Mutating a nanobody against ectoine synthase

The target was ectoine synthase from Nocardia neocaledoniensis, an enzyme that makes the protective solute ectoine. The site was a patch of beta strands with a loop beside it.

Target sequence: MIVRTTDEITGTDRQVDSDTWTSKRIILADDDVGFSYHETTVAAGTETPLHYPDYVEAVWLIDGRGKLLDRETDRTYPLAPGTMYLLDKHERHTIIAETPLRMYCVFSPAVPPGSD

Starting nanobody: QVQLQESGGGLVQAGGSLRLSCAASGRTSSPNAMGWFRQAPGKEREFVAAVSWITGFEYYADSVKGRFTISRDNAKNTVFLQMNSLKPEDTAVYYCAGTSRTNIRLTEEGFEYWGKGTQVTVSS

Predicted structure:
């Protein structure tokens, strides 16, 4: 059984900061369970292009508002609390944060420490 | 490296319109976003509008939505700010700003390149 709090992760190597987002990595490859589980916050007034060619990612948006751009099709989806999305084809995408966003992210396979 | 040049500022009566222009030059790489900030006397520089070359999305401060329109010329690395229904509160120095960063932040710190500014004065 593994139990971690965001308080014990904050400021450690399980926290990754970018100029637009912060990720608190609750589960990583070192935990040897085959997937990763992150809490990610995205700053308001940002546009963050992303692409994870080696991972399938599932995202659950808990709080905030914005848009998700699928860069393979140029289609835009609203982001609001309760929105869930799955990047099952490794899609290039862009997160547009109108407010601060808070989301939970699952990656498969597991992400190494310090990775995006 | 990247040089930004504003034009189109001036004096206008309240309710009038102005069109600002800004061209990026001095390097071969295009900016990933360009936009406008403004600073009134005694106030901090504030975001006005921006457009992303990556997504094409346009962003506006709440104070200018519906009155100002940002646009771009993809071929020339140029942005325009059409300012309609101008108010005395819009009086400020307007600065063009640009960034080559992949992640876009709509704050002063999110932009790397700055013009010298152009004065816009809206009289009563």
């Amino acid at each position: 059984m593994i139990v971690r709090t965001t308080d014990e992760i904050t400021g450690t190597d399980r926290q990754v900061d970018s100029d637009t987002w912060t990720s608190k990595r609750i589960i990583l490859a070192d935990d040897d369970v085959g997937f990763s589980y992150h809490e990610t916050t995205v700053a308001a007034g940002t546009e963050t292009p992303l692409h994870y060619p080696d991972y399938v990612e599932a995202v659950w948006l808990i709080d905030g508002r914005g848009k998700l751009l699928d860069r393979e099709t140029d289609r835009t989806y609203p982001l609001a609390p309760g929105t869930m999305y799955l990047l099952d084809k490794h899609e290039r995408h862009t997160i547009i944060a109108e407010t601060p966003l808070r989301m939970y992210c699952v990656f498969s396979p597991a992400v190494p420490p310090g990775s995006d | 490296q990247v040089q930004l040049q504003e034009s189109g500022g001036g004096l206008v009566q309240a309710g009038g319109s102005l069109r600002l222009s800004c061209a990026a030059s001095g390097r071969t790489s295009s900016p990933n976003a360009m936009g406008w900030f403004r600073q009134a006397p005694g106030k901090e520089r504030e975001f006005v509008a921006a457009v992303s070359w990556i997504t094409g999305f346009e962003y506006y401060a709440d104070s200018v939505k519906g009155r100002f329109t940002i646009s771009r010329d993809n071929a020339k690395n140029t942005v325009f700010l059409q300012m309609n229904s101008l108010k005395p509160e819009d009086t400020a120095v307007y600065y063009c700003a640009g960034t080559s960063r992949t992640n876009i932040r709509l704050t002063e710190e999110g932009f790397e390149y700055w013009g010298k500014g152009t004065q816009v004065t809206v009289s009563s």

All structures and outcomes here were predicted by computer, and none was measured. Residues are numbered sequentially along each chain, without an antibody numbering scheme.

At the start, the nanobody's CDR2 loop lay against target strand residues including E47, L69 and I96. Its CDR3 loop paired backbone to backbone with target G45 and E47 and reached the target loop of S18, D19 and T20. Each candidate was compared with its parent, the best design up to that point. All mutations were in the nanobody.

The first candidate combined N103R and I104G in CDR3. N103 had hydrogen-bonded to target S18, D19 and T20, while I104 had rested against target E47 and bonded to its backbone. The candidate ranked far lower, and no reliable binding pose emerged. Lost loop bonds or lost isoleucine packing could have been responsible.

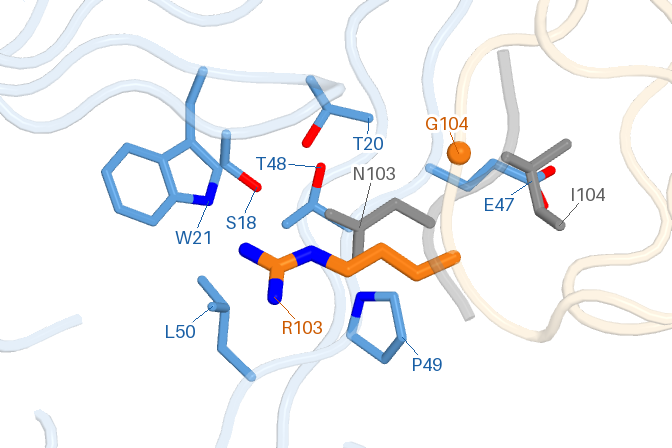
N103R and I104G near target S18, T20 and E47, with old side chains gray, new ones orange and target residues blue. Here and below, any dashes link polar atoms that lie close in one sampled model; some don't hold up in repeat predictions, and the text doesn't count them.

Next came F57K in CDR2 with N103Y. F57 had lain against target T76 and I96, and N103 against the target loop. The pair was predicted to diminish binding greatly. The complex was too uncertain to interpret, though lysine may have replaced a flat nonpolar ring poorly, and tyrosine may have crowded the loop.

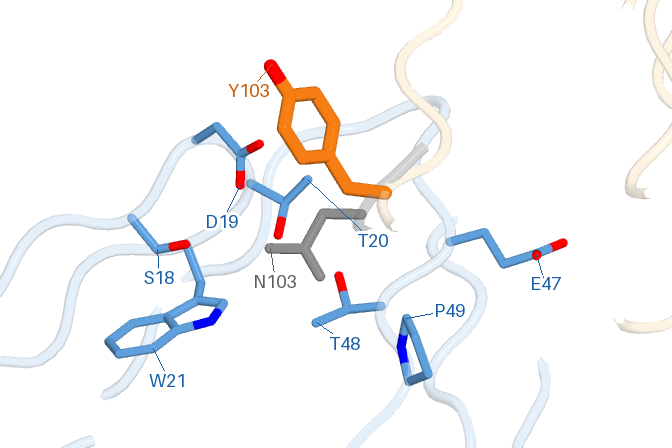
N103Y, overlaid on the parent's pose, near target S18, D19 and T20.

T28D in CDR1 and T107V in CDR3 changed two residues that had no consistent contact with the target. This candidate ranked higher and became the parent. Neither new residue made a lasting contact, and packing was lost between nanobody T55 and target T94 and between nanobody T102 and target P49. The contacts did not explain the gain, and neither mutation could be credited alone.

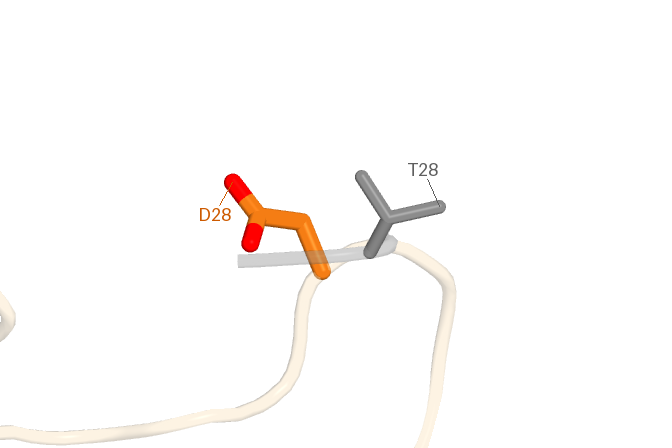
T28D, with no target residue near enough to be drawn.

L106S altered the CDR3 leucine that had covered target G45 and shared a backbone hydrogen bond with it. The result was expected to be a much weaker binder and could not be placed reliably. Serine can make the same backbone bond, so leucine's nonpolar fit over the glycine probably mattered.

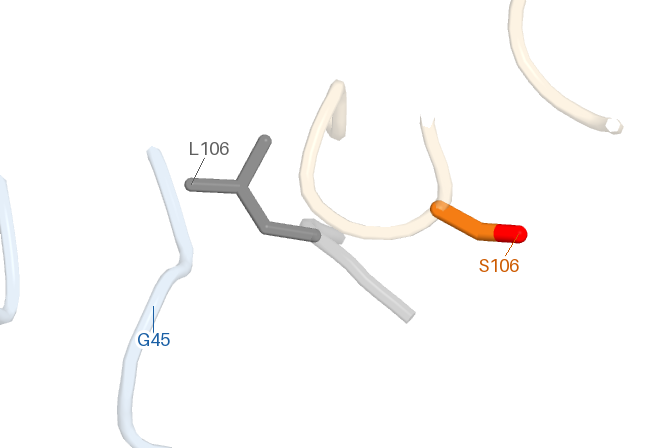
L106S beside target G45.

In CDR2, I54M replaced a residue that had only grazed target E47. It was predicted to boost binding and joined T28D and T107V in the parent. M54 brushed both E47 and P49 of the target. The longer, more flexible methionine may have fitted the edge of the site better, although such light contact was thin evidence.

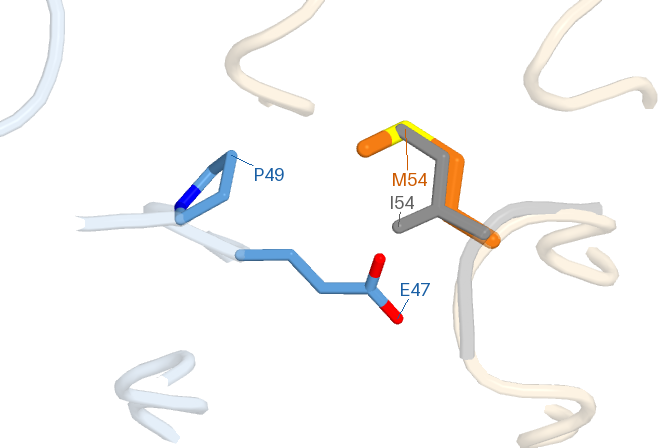
I54M beside target E47 and P49.

Y59F was then paired with I104T. Y59, in CDR2, had hydrogen-bonded to target E47 and pressed against it and target I96, while I104 had also held E47. The candidate ranked far lower, with no dependable pose. Removing the tyrosine hydroxyl and shrinking the isoleucine may each have loosened the hold on that glutamate.

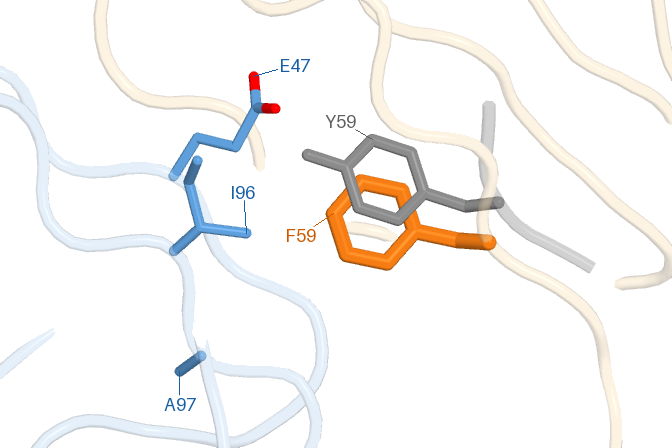
Y59F near target E47, I96 and A97.

Another candidate carried F57L and Y59F. In the parent, F57 had touched target K67 and I96, and Y59 had bonded to target E47. Predicted binding diminished sharply. L57 kept only the I96 contact, and F59 touched E47 without a hydrogen bond, while nanobody T55 gained contact with target I96. The lost hydroxyl, the lost ring at 57, or both were likely causes.

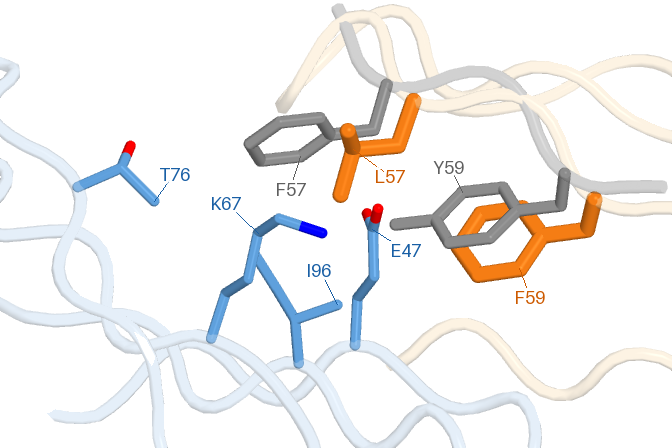
F57L and Y59F with target E47, K67, T76 and I96.

S52N changed a CDR2 serine that had hydrogen-bonded to target E47. This candidate was expected to be a far weaker binder, and its placement was uncertain. Asparagine can also donate hydrogen bonds, which suggested that the position depended on serine's small size and geometry too.

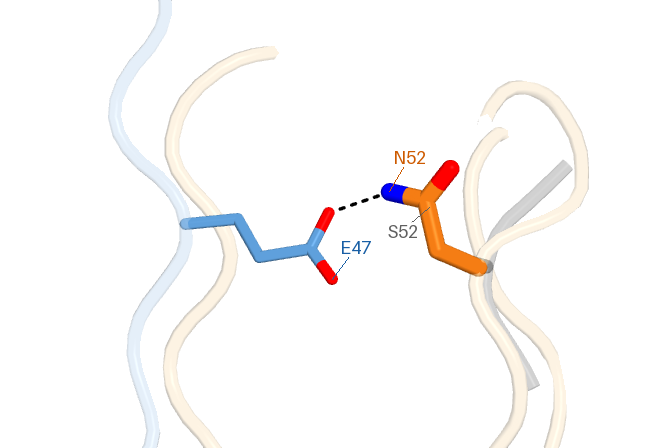
S52N beside target E47.

S52T and N103R together replaced hydrogen-bond partners of target E47 and D19, respectively. The candidate ranked far lower and adopted a different pose. T52 touched target P53 and bonded to target D54. R103 formed a salt bridge with target D19, hydrogen-bonded to target S18 and the backbones of P49 and D116, and lay against target L50 and Y52. These new contacts apparently could not make up for the original arrangement.

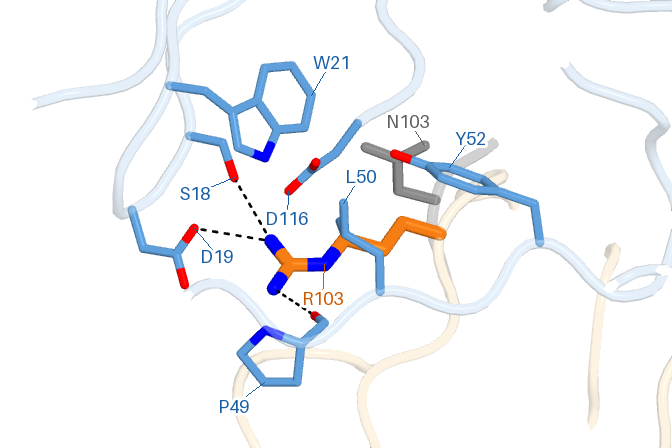
N103R near target S18, D19, P49 and D116, with the parent overlaid on the candidate's pose.

T55G removed a CDR2 side chain that had hydrogen-bonded to target E47 and nestled against it and target L69. The mutation was predicted to diminish binding greatly. G55 scarcely reached L69, and nanobody Y59 lost its packing against E47, although nanobody M54 settled against target P49 and R71. Threonine probably served both as a hydrogen-bond donor and as a small nonpolar contact.

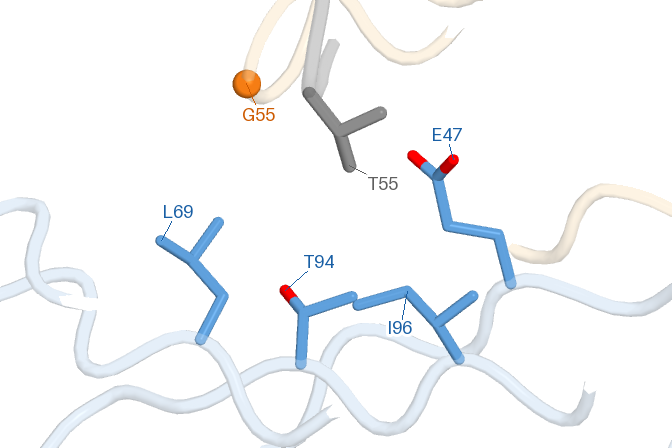
T55G with target E47, L69, T94 and I96.

F57E and L106Q changed the ring that had leaned on target K67 and I96 and the leucine over target G45. The candidate ranked far below its parent and had no well-defined pose. Glutamate might have paired with K67, but any such benefit was seemingly outweighed by making two nonpolar contacts polar.

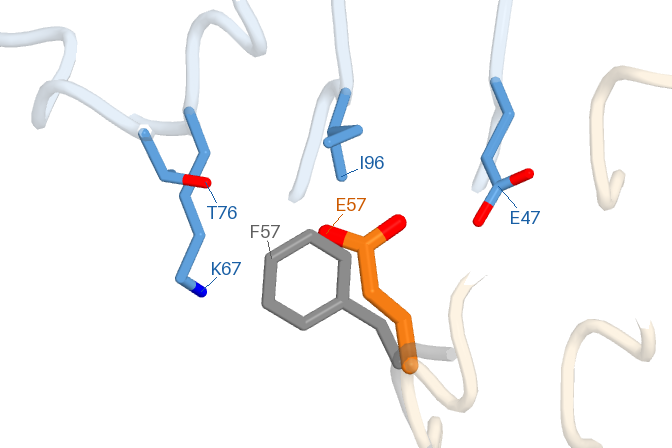
F57E, overlaid on the parent's pose, near target K67 and I96.

S52D and T55V replaced two residues that had both hydrogen-bonded to target E47. A much weaker binder was expected, and no trustworthy complex was found. In the parent's pose, aspartate would probably repel the glutamate, while valine would keep threonine's shape without its hydroxyl.

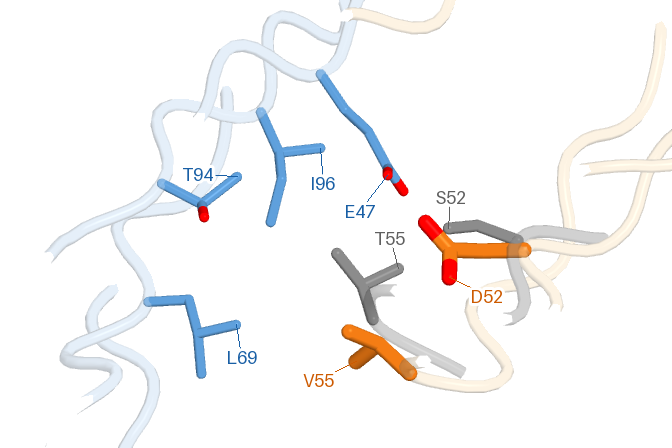
S52D and T55V, overlaid on the parent's pose, near target E47 and L69.

Y59L came with R105Y in CDR3. Y59 had engaged target E47 and I96, while R105 had lain along target D19 and T20 and bonded to the D19 backbone. This pair ranked far lower, leaving the pose unresolved. Leucine could not supply tyrosine's hydrogen bond, and losing a positive charge near D19 may have added to the cost.

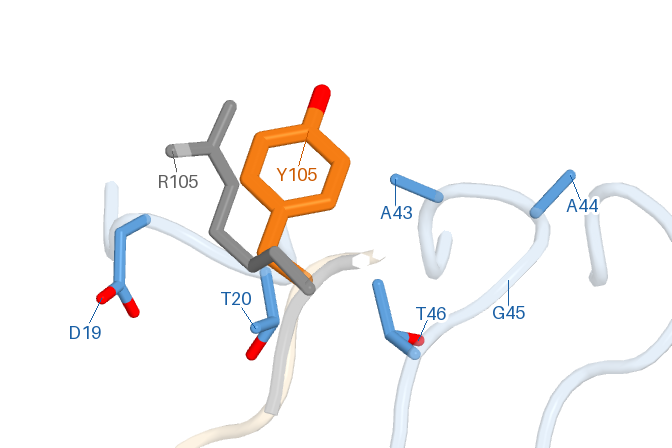
R105Y near target D19, T20 and G45.

Y59R and N103P changed the tyrosine bonded to target E47 and the asparagine bonded to target D19. The candidate ranked lower. R59 touched target G45 and bonded to the backbone of target E98, P103 sat against target T20 and T48, and nanobody T55 picked up target I96. These contacts may have partly offset the loss of the original hydrogen bonds.

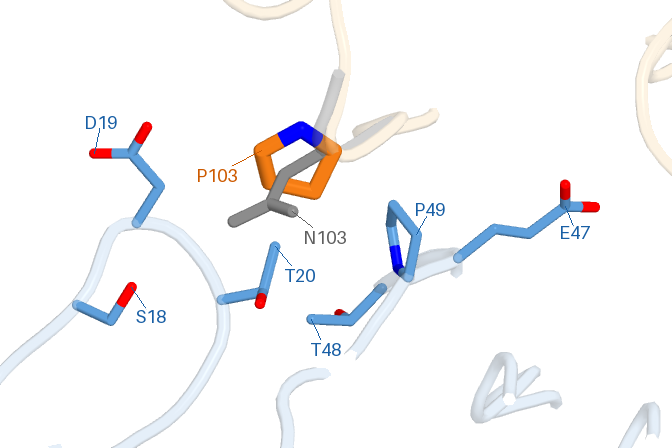
N103P with target D19, T20 and T48.

N103D, on its own, altered the asparagine that had bonded to target D19 and touched target T20. It was predicted to diminish binding severely. D103 still touched T20 but put a negative charge close to D19. Because aspartate and asparagine are nearly the same shape, repulsion and the lost hydrogen-bond donor were the likely explanation.

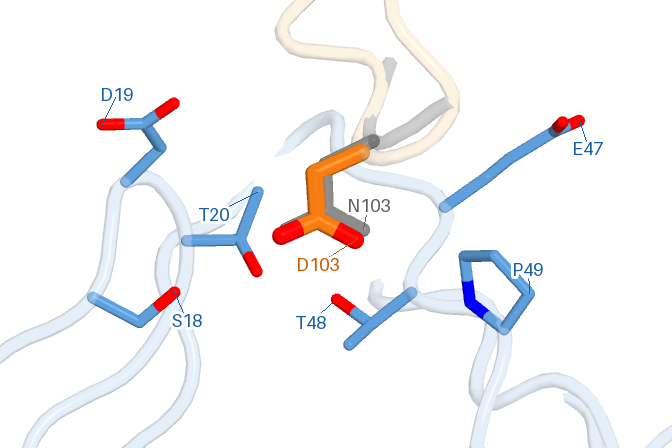
N103D beside target S18, D19 and T20.

S52G and R105N replaced the serine bonded to target E47 and the arginine lying along target D19 and T20. This candidate was expected to be a far weaker binder, and its position on the target was unclear. Glycine has no hydroxyl to offer E47, and the shorter, neutral asparagine may have fallen short of the loop.

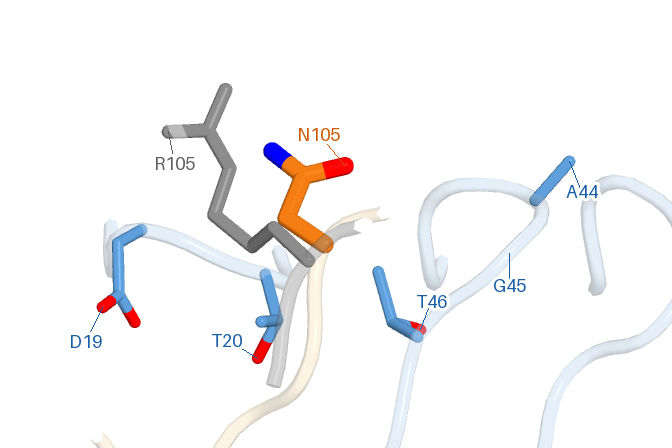
R105N, overlaid on the parent's pose, near target D19, T20 and G45.

N103R was also combined with I104N, at positions that had held the target loop and target E47, respectively. The candidate ranked far lower and gave no credible pose. Arginine may have been too long for the original fit, or asparagine too polar to replace isoleucine's packing.

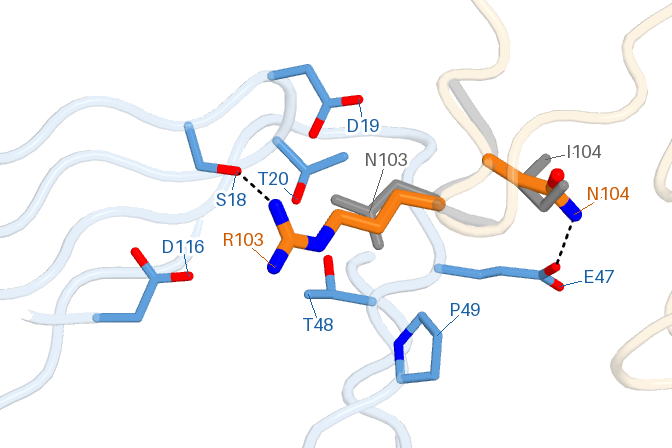
N103R and I104N near target D19, T20 and E47.

T55D and L106W changed the threonine that had engaged target E47 and L69 and the leucine over target G45. The pair was predicted to diminish binding greatly, and no convincing complex emerged. Aspartate would probably repel E47, and tryptophan may have been too bulky for leucine's place.

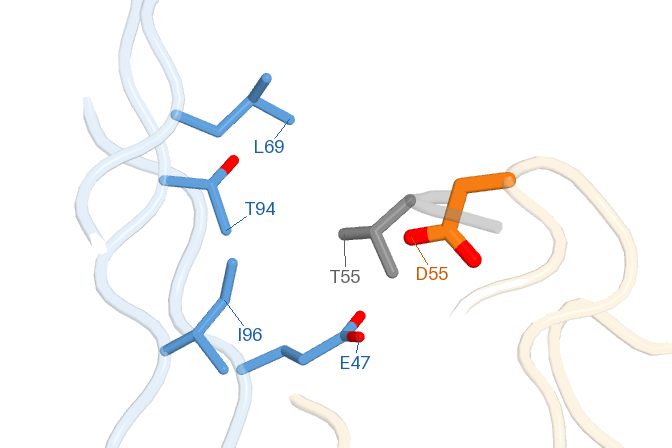
T55D, overlaid on the parent's pose, near target E47 and L69.

The best design carried T28D, I54M and T107V. It ranked far higher than the starting nanobody, and its interface was predicted with moderate confidence.

Final nanobody: QVQLQESGGGLVQAGGSLRLSCAASGRDSSPNAMGWFRQAPGKEREFVAAVSWMTGFEYYADSVKGRFTISRDNAKNTVFLQMNSLKPEDTAVYYCAGTSRTNIRLVEEGFEYWGKGTQVTVSS

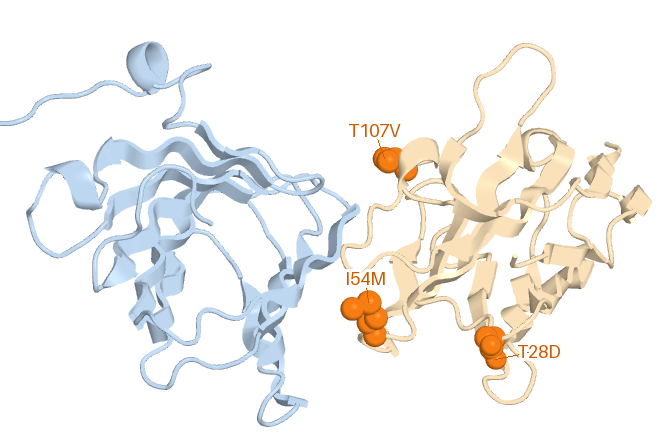
The final complex, with the target pale blue, the nanobody pale orange and the T28D, I54M and T107V side chains as orange spheres.

The predictions favored a binder that surrounded target E47 with hydroxyls, from S52, T55 and Y59, with the ring of F57 against target K67 and I96. In CDR3 they favored the medium-sized nonpolar I104 and L106, backbone-paired with target E47 and G45, and a neutral N103 and long R105 along target D19 and T20. The evidence was clearest at nanobody positions 52, 55, 103 and 106, which were each mutated alone.

Candidates ranked lower when they placed negative charge near target E47 or D19, removed the hydroxyls, enlarged position 52 or made nonpolar contacts polar. The predicted gains came from leaving that core intact and mutating positions with little or no contact with the target.